A binder for this site on the DUF3703 domain-containing protein from Pseudomonadota faces a mixed chemical problem. The target's helices expose tryptophans and leucines, which favor nonpolar partners, among arginines, whose charges need water or polar partners. Here a 63-residue minibinder is altered stepwise, and each variant is compared with the baseline, the best design up to that point. All structures and binding effects described here are computed, not measured.

Target sequence: MTMTQSPQSRQRAAYDYLLQRWRTSVDAPTEQRWRYLEAAHVVGQNRLGLHWRAHWQMLRFARQLGDAPEARGQWARLGLTLVGHLVRRLPQGNIGRASVPALRPMVPSVAVRACITEAMQATQPPGTPGASEMSQIDL

Starting binder sequence: MSFFDYDPGLSLEENLQIFKEKLIEDKEELEEVLEAEGDEMSPGARFNLELSIKILEILIDAI

The predicted pose of the binder on its target:
């Protein structure tokens, strides 16, 4: 039986990978740890549960860092997440940081896009063309 | 979705049913977060999440 992953399951897998990388990258530079959270926000923005959770993790991280301006911005965004989904104000590509306008569409940076690519590659379903096993089967 | 994704080719009743189904899905997603992480949340974050779920319940019941 072929293991086919729905787009929602693919999204969830990449999202969970990015949060796990943030959680476990305690020795990485703070900037890189933010890139993982920003990537998770971009990947999960169109699903309310993922979107809310991303802002909650950003709030936690900002508090761990003692970054009061960022923490205040994340509280505001946490409170506005439901409203954004109800009125469909979900700006494509927005990274979710307090330093970025909450409603501005944007193209994520190269660093954020690299995190997304890493997540998509690491969570690629078994049997995808190009996987070792599938390449051998395909002749 | 714009408040909801209104389709002028459908009746109002049909459009509201589609919107209701999306609200139910949204509520279920937040409930999953609460179940998975609720005990680890700060009281303020947990309150925000529980309030969001309650608002969705009210909207779902109204339509």
């Amino acid at each position: 039986m072929t293991m086919t992953q729905s787009p929602q399951s693919r999204q969830r897998a990449a999202y969970d990978y990015l949060l796990q990388r943030w959680r476990t990258s305690v020795d990485a530079p703070t900037e890189q740890r933010w890139r993982y959270l920003e990537a998770a926000h971009v990947v999960g923005q169109n699903r309310l549960g993922l979107h809310w959770r991303a802002h909650w993790q950003m709030l936690r991280f900002a508090r761990q860092l003692g970054d009061a301006p960022e923490a205040r911005g994340q509280w505001a965004r946490l409170g506005l997440t439901l409203v954004g989904h109800l009125v469909r104000r979900l700006p494509q590509g927005n990274i979710g940081r307090a330093s970025v306008p909450a409603l501005r569409p944007m193209v994520p940076s190269v660093a954020v896009r690299a995190c997304i690519t890493e997540a998509m590659q690491a969570t690629q379903p078994p049997g995808t063309p190009g996987a070792s096993e599938m390449s051998q089967i395909d002749l | 979705m714009s408040f909801f994704d209104y389709d002028p080719g459908l009746s109002l009743e049909e459009n509201l049913q589609i919107f209701k189904e999306k609200l139910i899905e949204d509520k279920e997603e937040l409930e999953e977060v609460l179940e998975a992480e609720g005990d680890e949340m700060s009281p303020g974050a947990r309150f925000n999440l529980e309030l969001s779920i309650k608002i969705l319940e009210i909207l779902i019941d109204a339509i």

In the starting model, the binder's first helix lays Leu30 and Val33 against target Trp52 and pairs glutamates with target arginines. Its second helix runs from target Trp56 to Leu82 and Leu86.

## Variant 1

S42G+A45V is predicted to boost binding and becomes the baseline. On the binder's second helix, Ala45 touches only target Trp56, whereas valine also reaches Trp52 and Trp75. Its branched side chain plausibly fills space among these rings. Binder loop residue 42 goes from marginal contact to nothing steady, but this pair alone cannot separate the two effects.

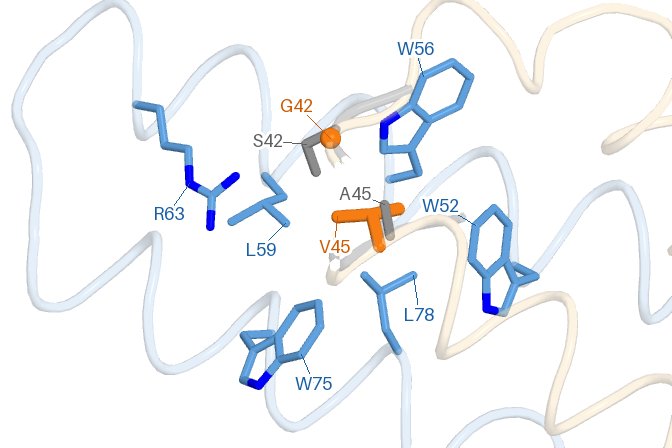
A45V and S42G with target Trp52, Trp56 and Trp75; old side chains are gray, new ones orange and target residues blue. These views use one predicted model apiece and draw its polar contacts as dashes; the text goes by what most predictions agree on, which may be fewer bonds.

## Variant 2

Adding F19Y+V33I+L59I is also predicted to boost binding, and all three are kept. Tyr19, on the binder's first helix, hydrogen-bonds to the backbone of target Leu86, which phenylalanine, lacking the hydroxyl, cannot do. Binder Ile33 adds target Arg53 to valine's contacts, while binder Ile59 stays against target Leu86. Either new contact may contribute.

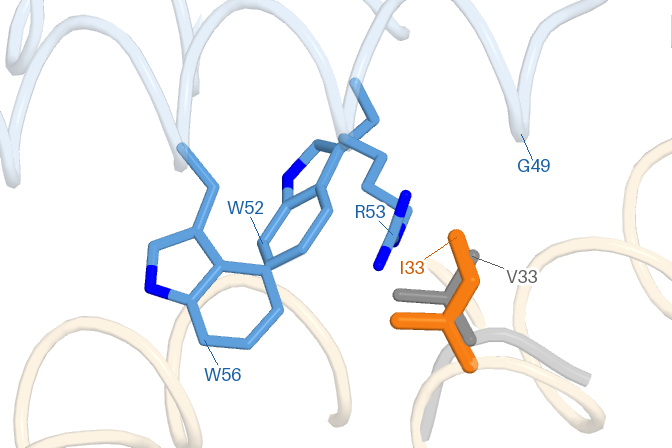
V33I beside target Gly49, Trp52, Arg53 and Trp56.

## Variant 3

E37F+L56W is predicted to diminish binding, so the baseline stands. Binder Phe37 lies against target Arg53 and Trp56 but forfeits glutamate's salt bridge to that arginine. The binder's new tryptophan spreads beyond target Leu82 to Leu48 and Leu86, while binder Ile55 loses its contact with Leu82. The wider coverage apparently fails to repay these losses.

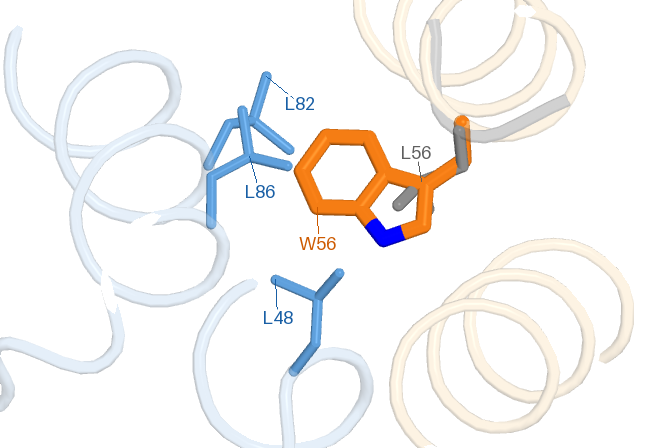
L56W with target Leu48, Leu82 and Leu86.

## Variant 4

E37D+V45G is predicted to diminish binding sharply and is discarded. Binder Asp37 keeps the salt bridge to target Arg53 but no longer reaches Trp56. Binder Gly45, having no side chain, only grazes the target tryptophans that valine rests on. Both changes reduce packing against aromatic rings, a likely source of the loss.

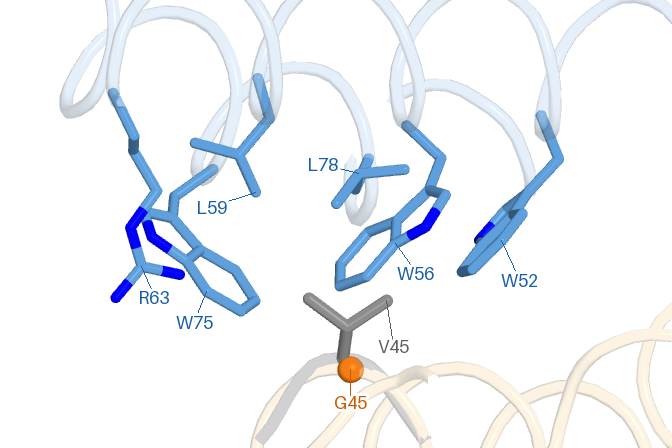
V45G among target Trp52, Trp56 and Trp75.

## Variant 5

L12F+E13K+S52I is predicted to boost binding, giving a new baseline. Ser52, on the binder's second helix, scarcely meets target Leu82, whereas isoleucine settles against it. Binder positions 12 and 13 make no lasting target contact before or after. Matching a leucine with a nonpolar partner is therefore the likeliest explanation, although S52I is not tested alone.

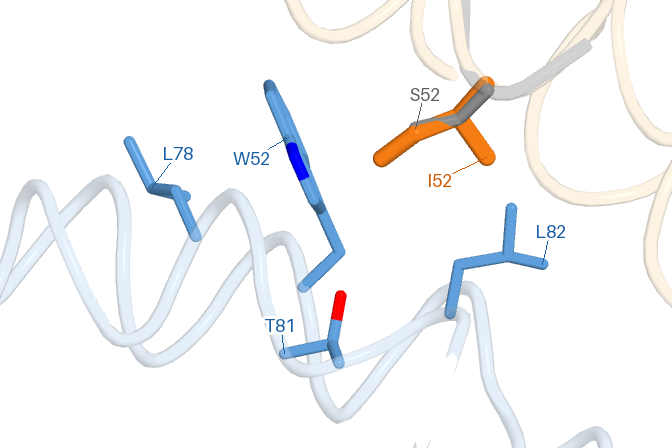
S52I with target Trp52, Leu78, Thr81 and Leu82.

## Variant 6

With S2F+Y19L+V45Y, predicted binding diminishes greatly, and the baseline is retained. Binder Leu19 loses the hydrogen bond to target Leu86, and binder Phe2 merely brushes the surface. Binder Tyr45 gains target Leu59 and a hydrogen bond to Arg63, but leaves Trp52. Its ring may be too large for the space valine occupies, though the lost hydrogen bond could also matter.

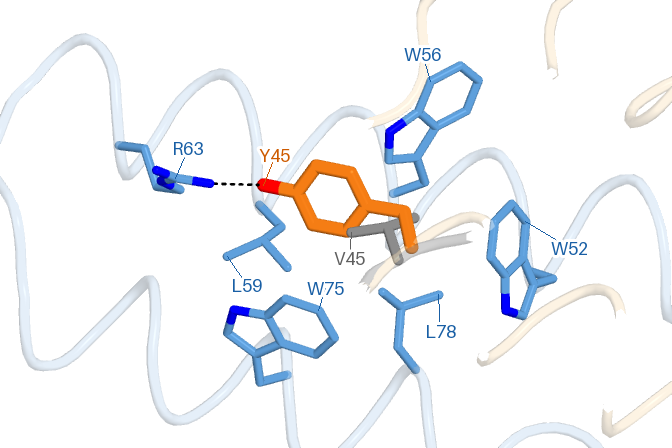
V45Y with target Trp52, Trp56, Leu59, Arg63 and Trp75.

## Variant 7

Y19F+E25D+N48P is predicted to diminish binding severely and is set aside. Hydrogen bonds vanish from binder Tyr19 to target Leu86 and from binder Asn48 to target Trp52. Binder position 25 stays out of contact. Proline, which lacks a backbone amide hydrogen, may also distort the second helix.

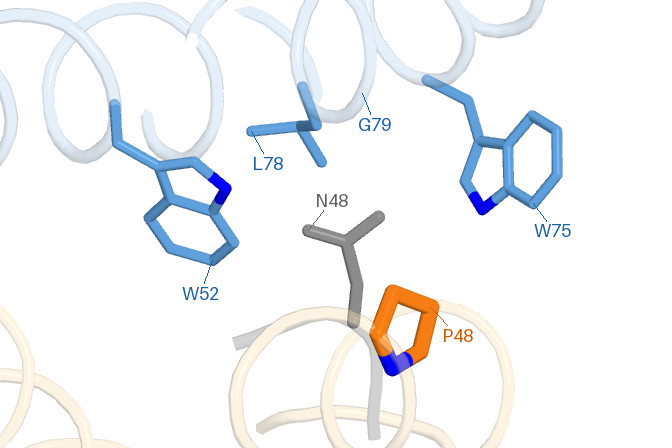
N48P near target Trp52, Trp75, Leu78 and Gly79.

## Variant 8

E25D+G42S+D61K leaves predicted binding essentially unchanged and is not adopted. None of these binder positions holds a steady target contact in either form. Since serine returns to position 42 at no evident cost, A45V probably supplies the gain in variant 1.

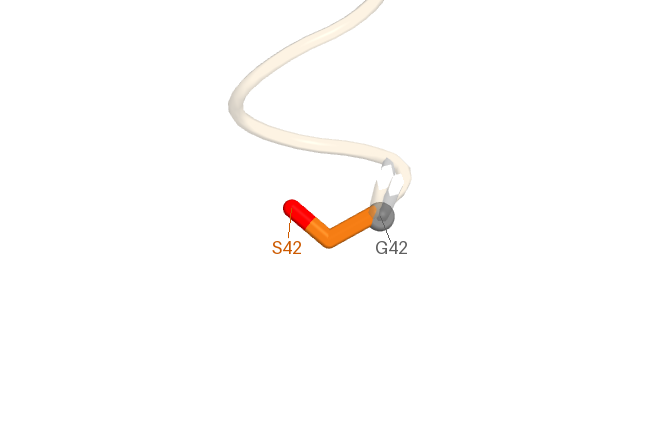
G42S, with no target residue near enough to be drawn.

## Variant 9

F4Y+E37D makes little difference to predicted binding, so the baseline stays. Binder loop residue 4 loosens its contact with target Arg88. Binder Asp37 this time keeps both the salt bridge to target Arg53 and the contact with Trp56. The shorter acid thus seems acceptable, which points toward V45G as the main liability in variant 4.

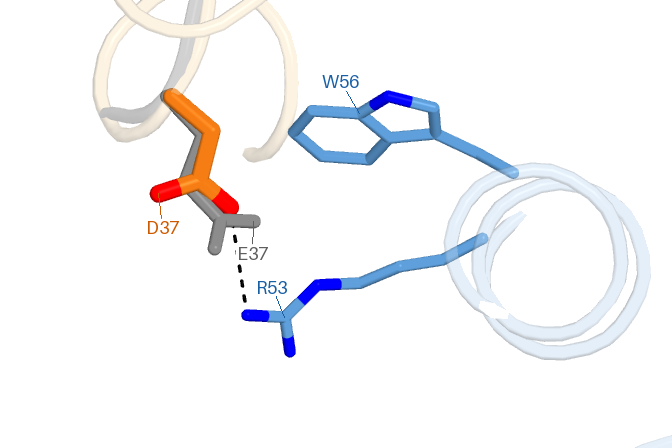
E37D beside target Arg53 and Trp56.

## Variant 10

D26I+I33E+M41L is predicted to diminish binding greatly and is dropped. In the baseline, binder Asp26 touches target Leu48, binder Ile33 meets target Gly49 and Arg53, and binder Met41 spans target Trp52 and Trp56. The variant cannot be placed reliably on the target, so its contacts are unknown. Burying a charge at position 33 is one possible cost.

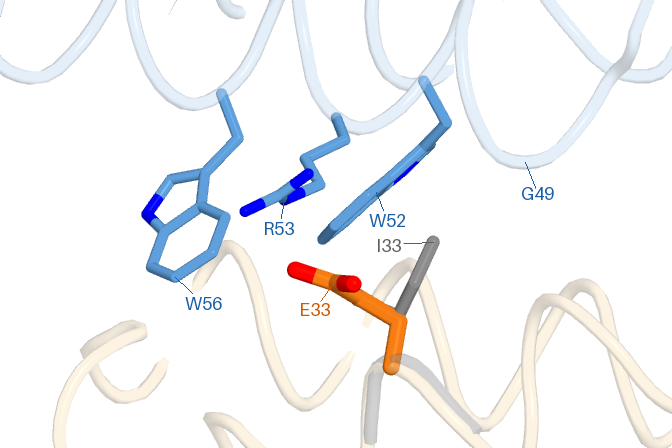
I33E, laid onto the earlier design's pose, with target Gly49, Trp52, Arg53 and Trp56.

## Variant 11

For E37D+L49I+L56A, the prediction is sharply diminished binding, and nothing is kept. Binder Ala56 no longer reaches target Leu82, and the binder shifts position. Its Ile49 still meets target Trp52, while its Asp37 holds target Arg53 but loses Trp56. As aspartate is tolerated in variant 9, the missing leucine at position 56 is a plausible cause, with L49I not excluded.

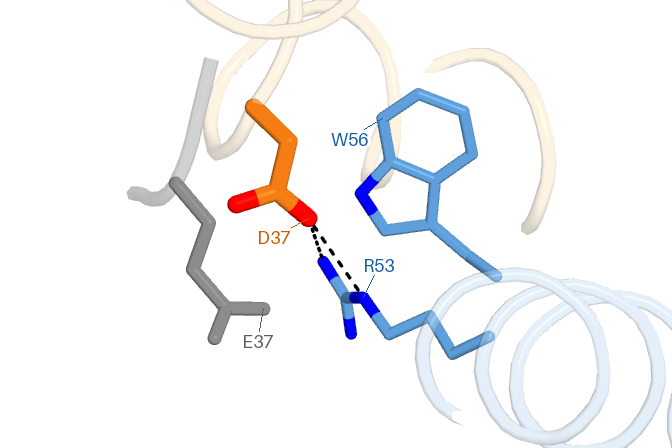
E37D with target Arg53 and Trp56.

## Variant 12

Y19F+I52K+D61N is predicted to diminish binding and is not carried forward. Binder Lys52 keeps contact with target Leu82, adds Trp52, and hydrogen-bonds to the backbone of Leu78 and Gly79. Binder Phe19 loses tyrosine's hydrogen bond, and position 61 remains uninvolved. That loss, or the cost of stripping water from lysine's charge, may outweigh the added contacts.

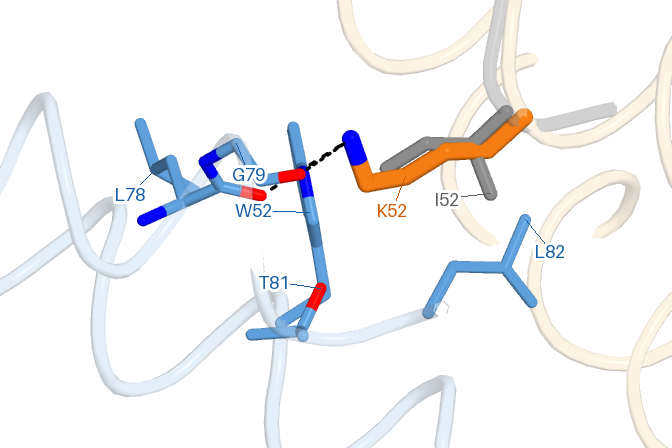
I52K with target Trp52, Leu78, Gly79 and Leu82.

## Variant 13

Y19F+L30F+I33L is predicted to diminish binding steeply, leaving the baseline in place. Binder Phe30 and Leu33 both gain target Trp52, but the latter leaves Gly49. Target Leu86 loses its hydrogen bond from binder position 19 and its contact with binder Leu23. The reshaped side chains may seat the first helix less well, an effect inseparable here from losing the hydroxyl.

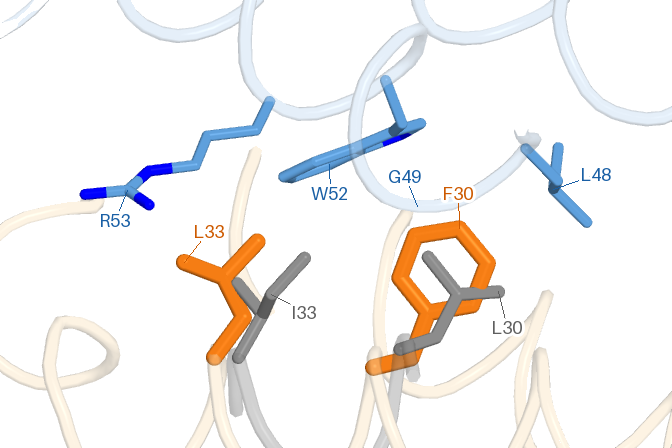
L30F and I33L with target Leu48, Gly49, Trp52 and Arg53.

## Variant 14

With E29F+M41Y+V45L, predicted binding is greatly diminished, and the variant is rejected. No dependable model of the complex emerges, so any explanation is tentative. Phenylalanine cannot reproduce the salt bridges from binder Glu29 to target Arg12 and Arg47. Larger residues at binder positions 41 and 45 might also crowd the target's tryptophans.

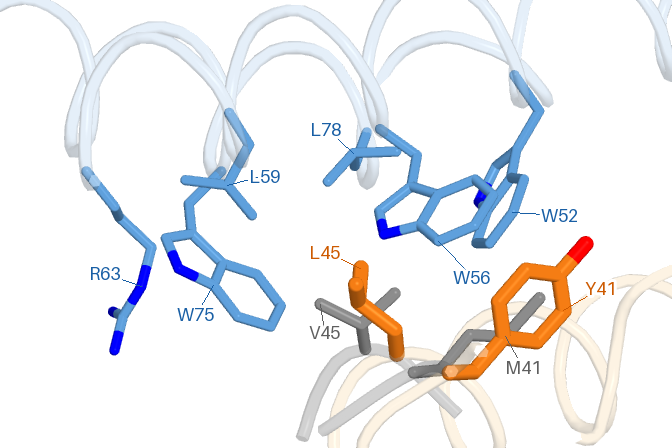
V45L and M41Y with target Trp52, Trp56 and Trp75.

## Variant 15

F3I+G44V+N48L is predicted to leave binding about level, and the baseline holds. Binder Leu48 trades asparagine's hydrogen bond to target Trp52 for nonpolar contact with Leu78. Binder Val44 rests on target Trp75, while binder Ile3 only skims target Leu86. Either the hydrogen bond contributes little or the new packing compensates for it.

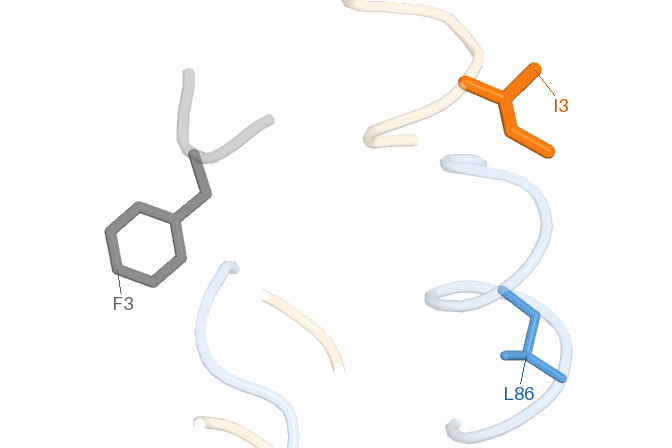
F3I near target Leu86, with the old binder laid onto the new pose.

## Variant 16

Y19L+E37W+L49W is predicted to diminish binding drastically and is discarded. The binder docks differently: its residue 37 leaves target Arg53 and Trp56 for Leu48, Leu82 and Leu86. Binder Trp49 loses target Trp52, and binder Leu19 offers only nonpolar contact in place of a hydrogen bond. The original arrangement may be unable to accommodate both new rings.

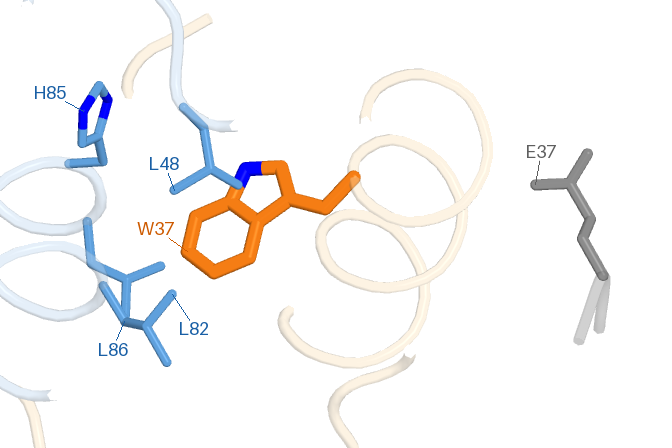
E37W with target Leu48, Leu82, His85 and Leu86, with the old binder laid onto the new pose.

## Variant 17

F4E+L30A+L49Y is predicted to diminish binding and is not kept. Binder Glu4 loses phenylalanine's contact with target Arg88 and forms no steady salt bridge instead. Binder Ala30 gives up target Leu48 and hardly reaches Gly49, while binder Tyr49 stays on target Trp52. Reduced packing at positions 4 and 30 is a reasonable explanation.

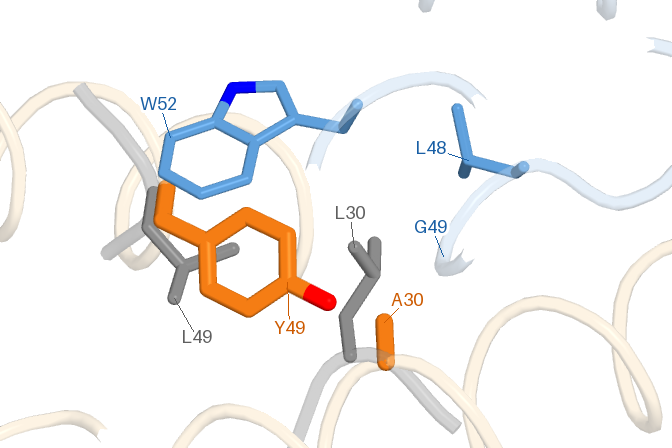
L30A and L49Y with target Leu48, Gly49 and Trp52.

## What the target favors

The best design is variant 5, which carries L12F+E13K+F19Y+V33I+S42G+A45V+S52I+L59I. It is predicted to bind far better than the starting design, and its interface is modelled with confidence.

Final binder sequence: MSFFDYDPGLSFKENLQIYKEKLIEDKEELEEILEAEGDEMGPGVRFNLELIIKILEIIIDAI

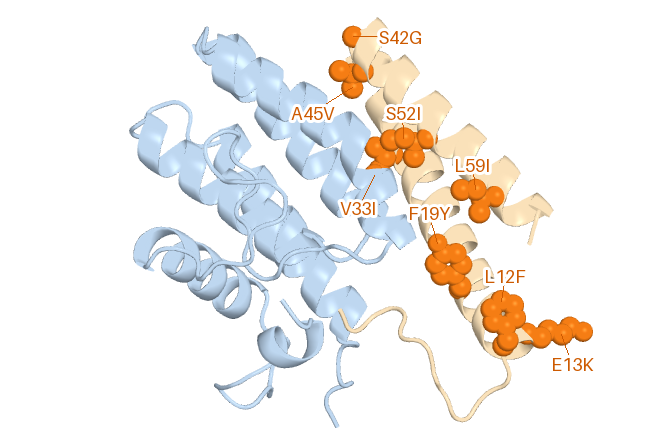
The final complex, with the target pale blue, the binder pale orange and side chains that differ from the start as orange spheres.

The predictions favor medium-sized nonpolar side chains along the binder's contact face. Binder Met41, Val45 and Leu49 cover the target's tryptophans, and binder Leu30 and Ile33 flank target Gly49. Binder Ile52, Ile55, Leu56 and Ile59 follow target Leu82 and Leu86.

Around this core, they favor polar partners on the binder: Tyr19 for the backbone of target Leu86, Glu29 for target Arg12 and Arg47, Asp5 for target Arg88, and either acid at position 37 for target Arg53. Binder position 48 appears to accept asparagine or leucine.

The predictions argue against shrinking binder positions 30, 45 or 56, forcing large rings into the core, placing charges at 33 or 52, putting proline in the second helix, or removing the Tyr19 hydroxyl. Because every variant combines substitutions, each of these preferences remains an inference.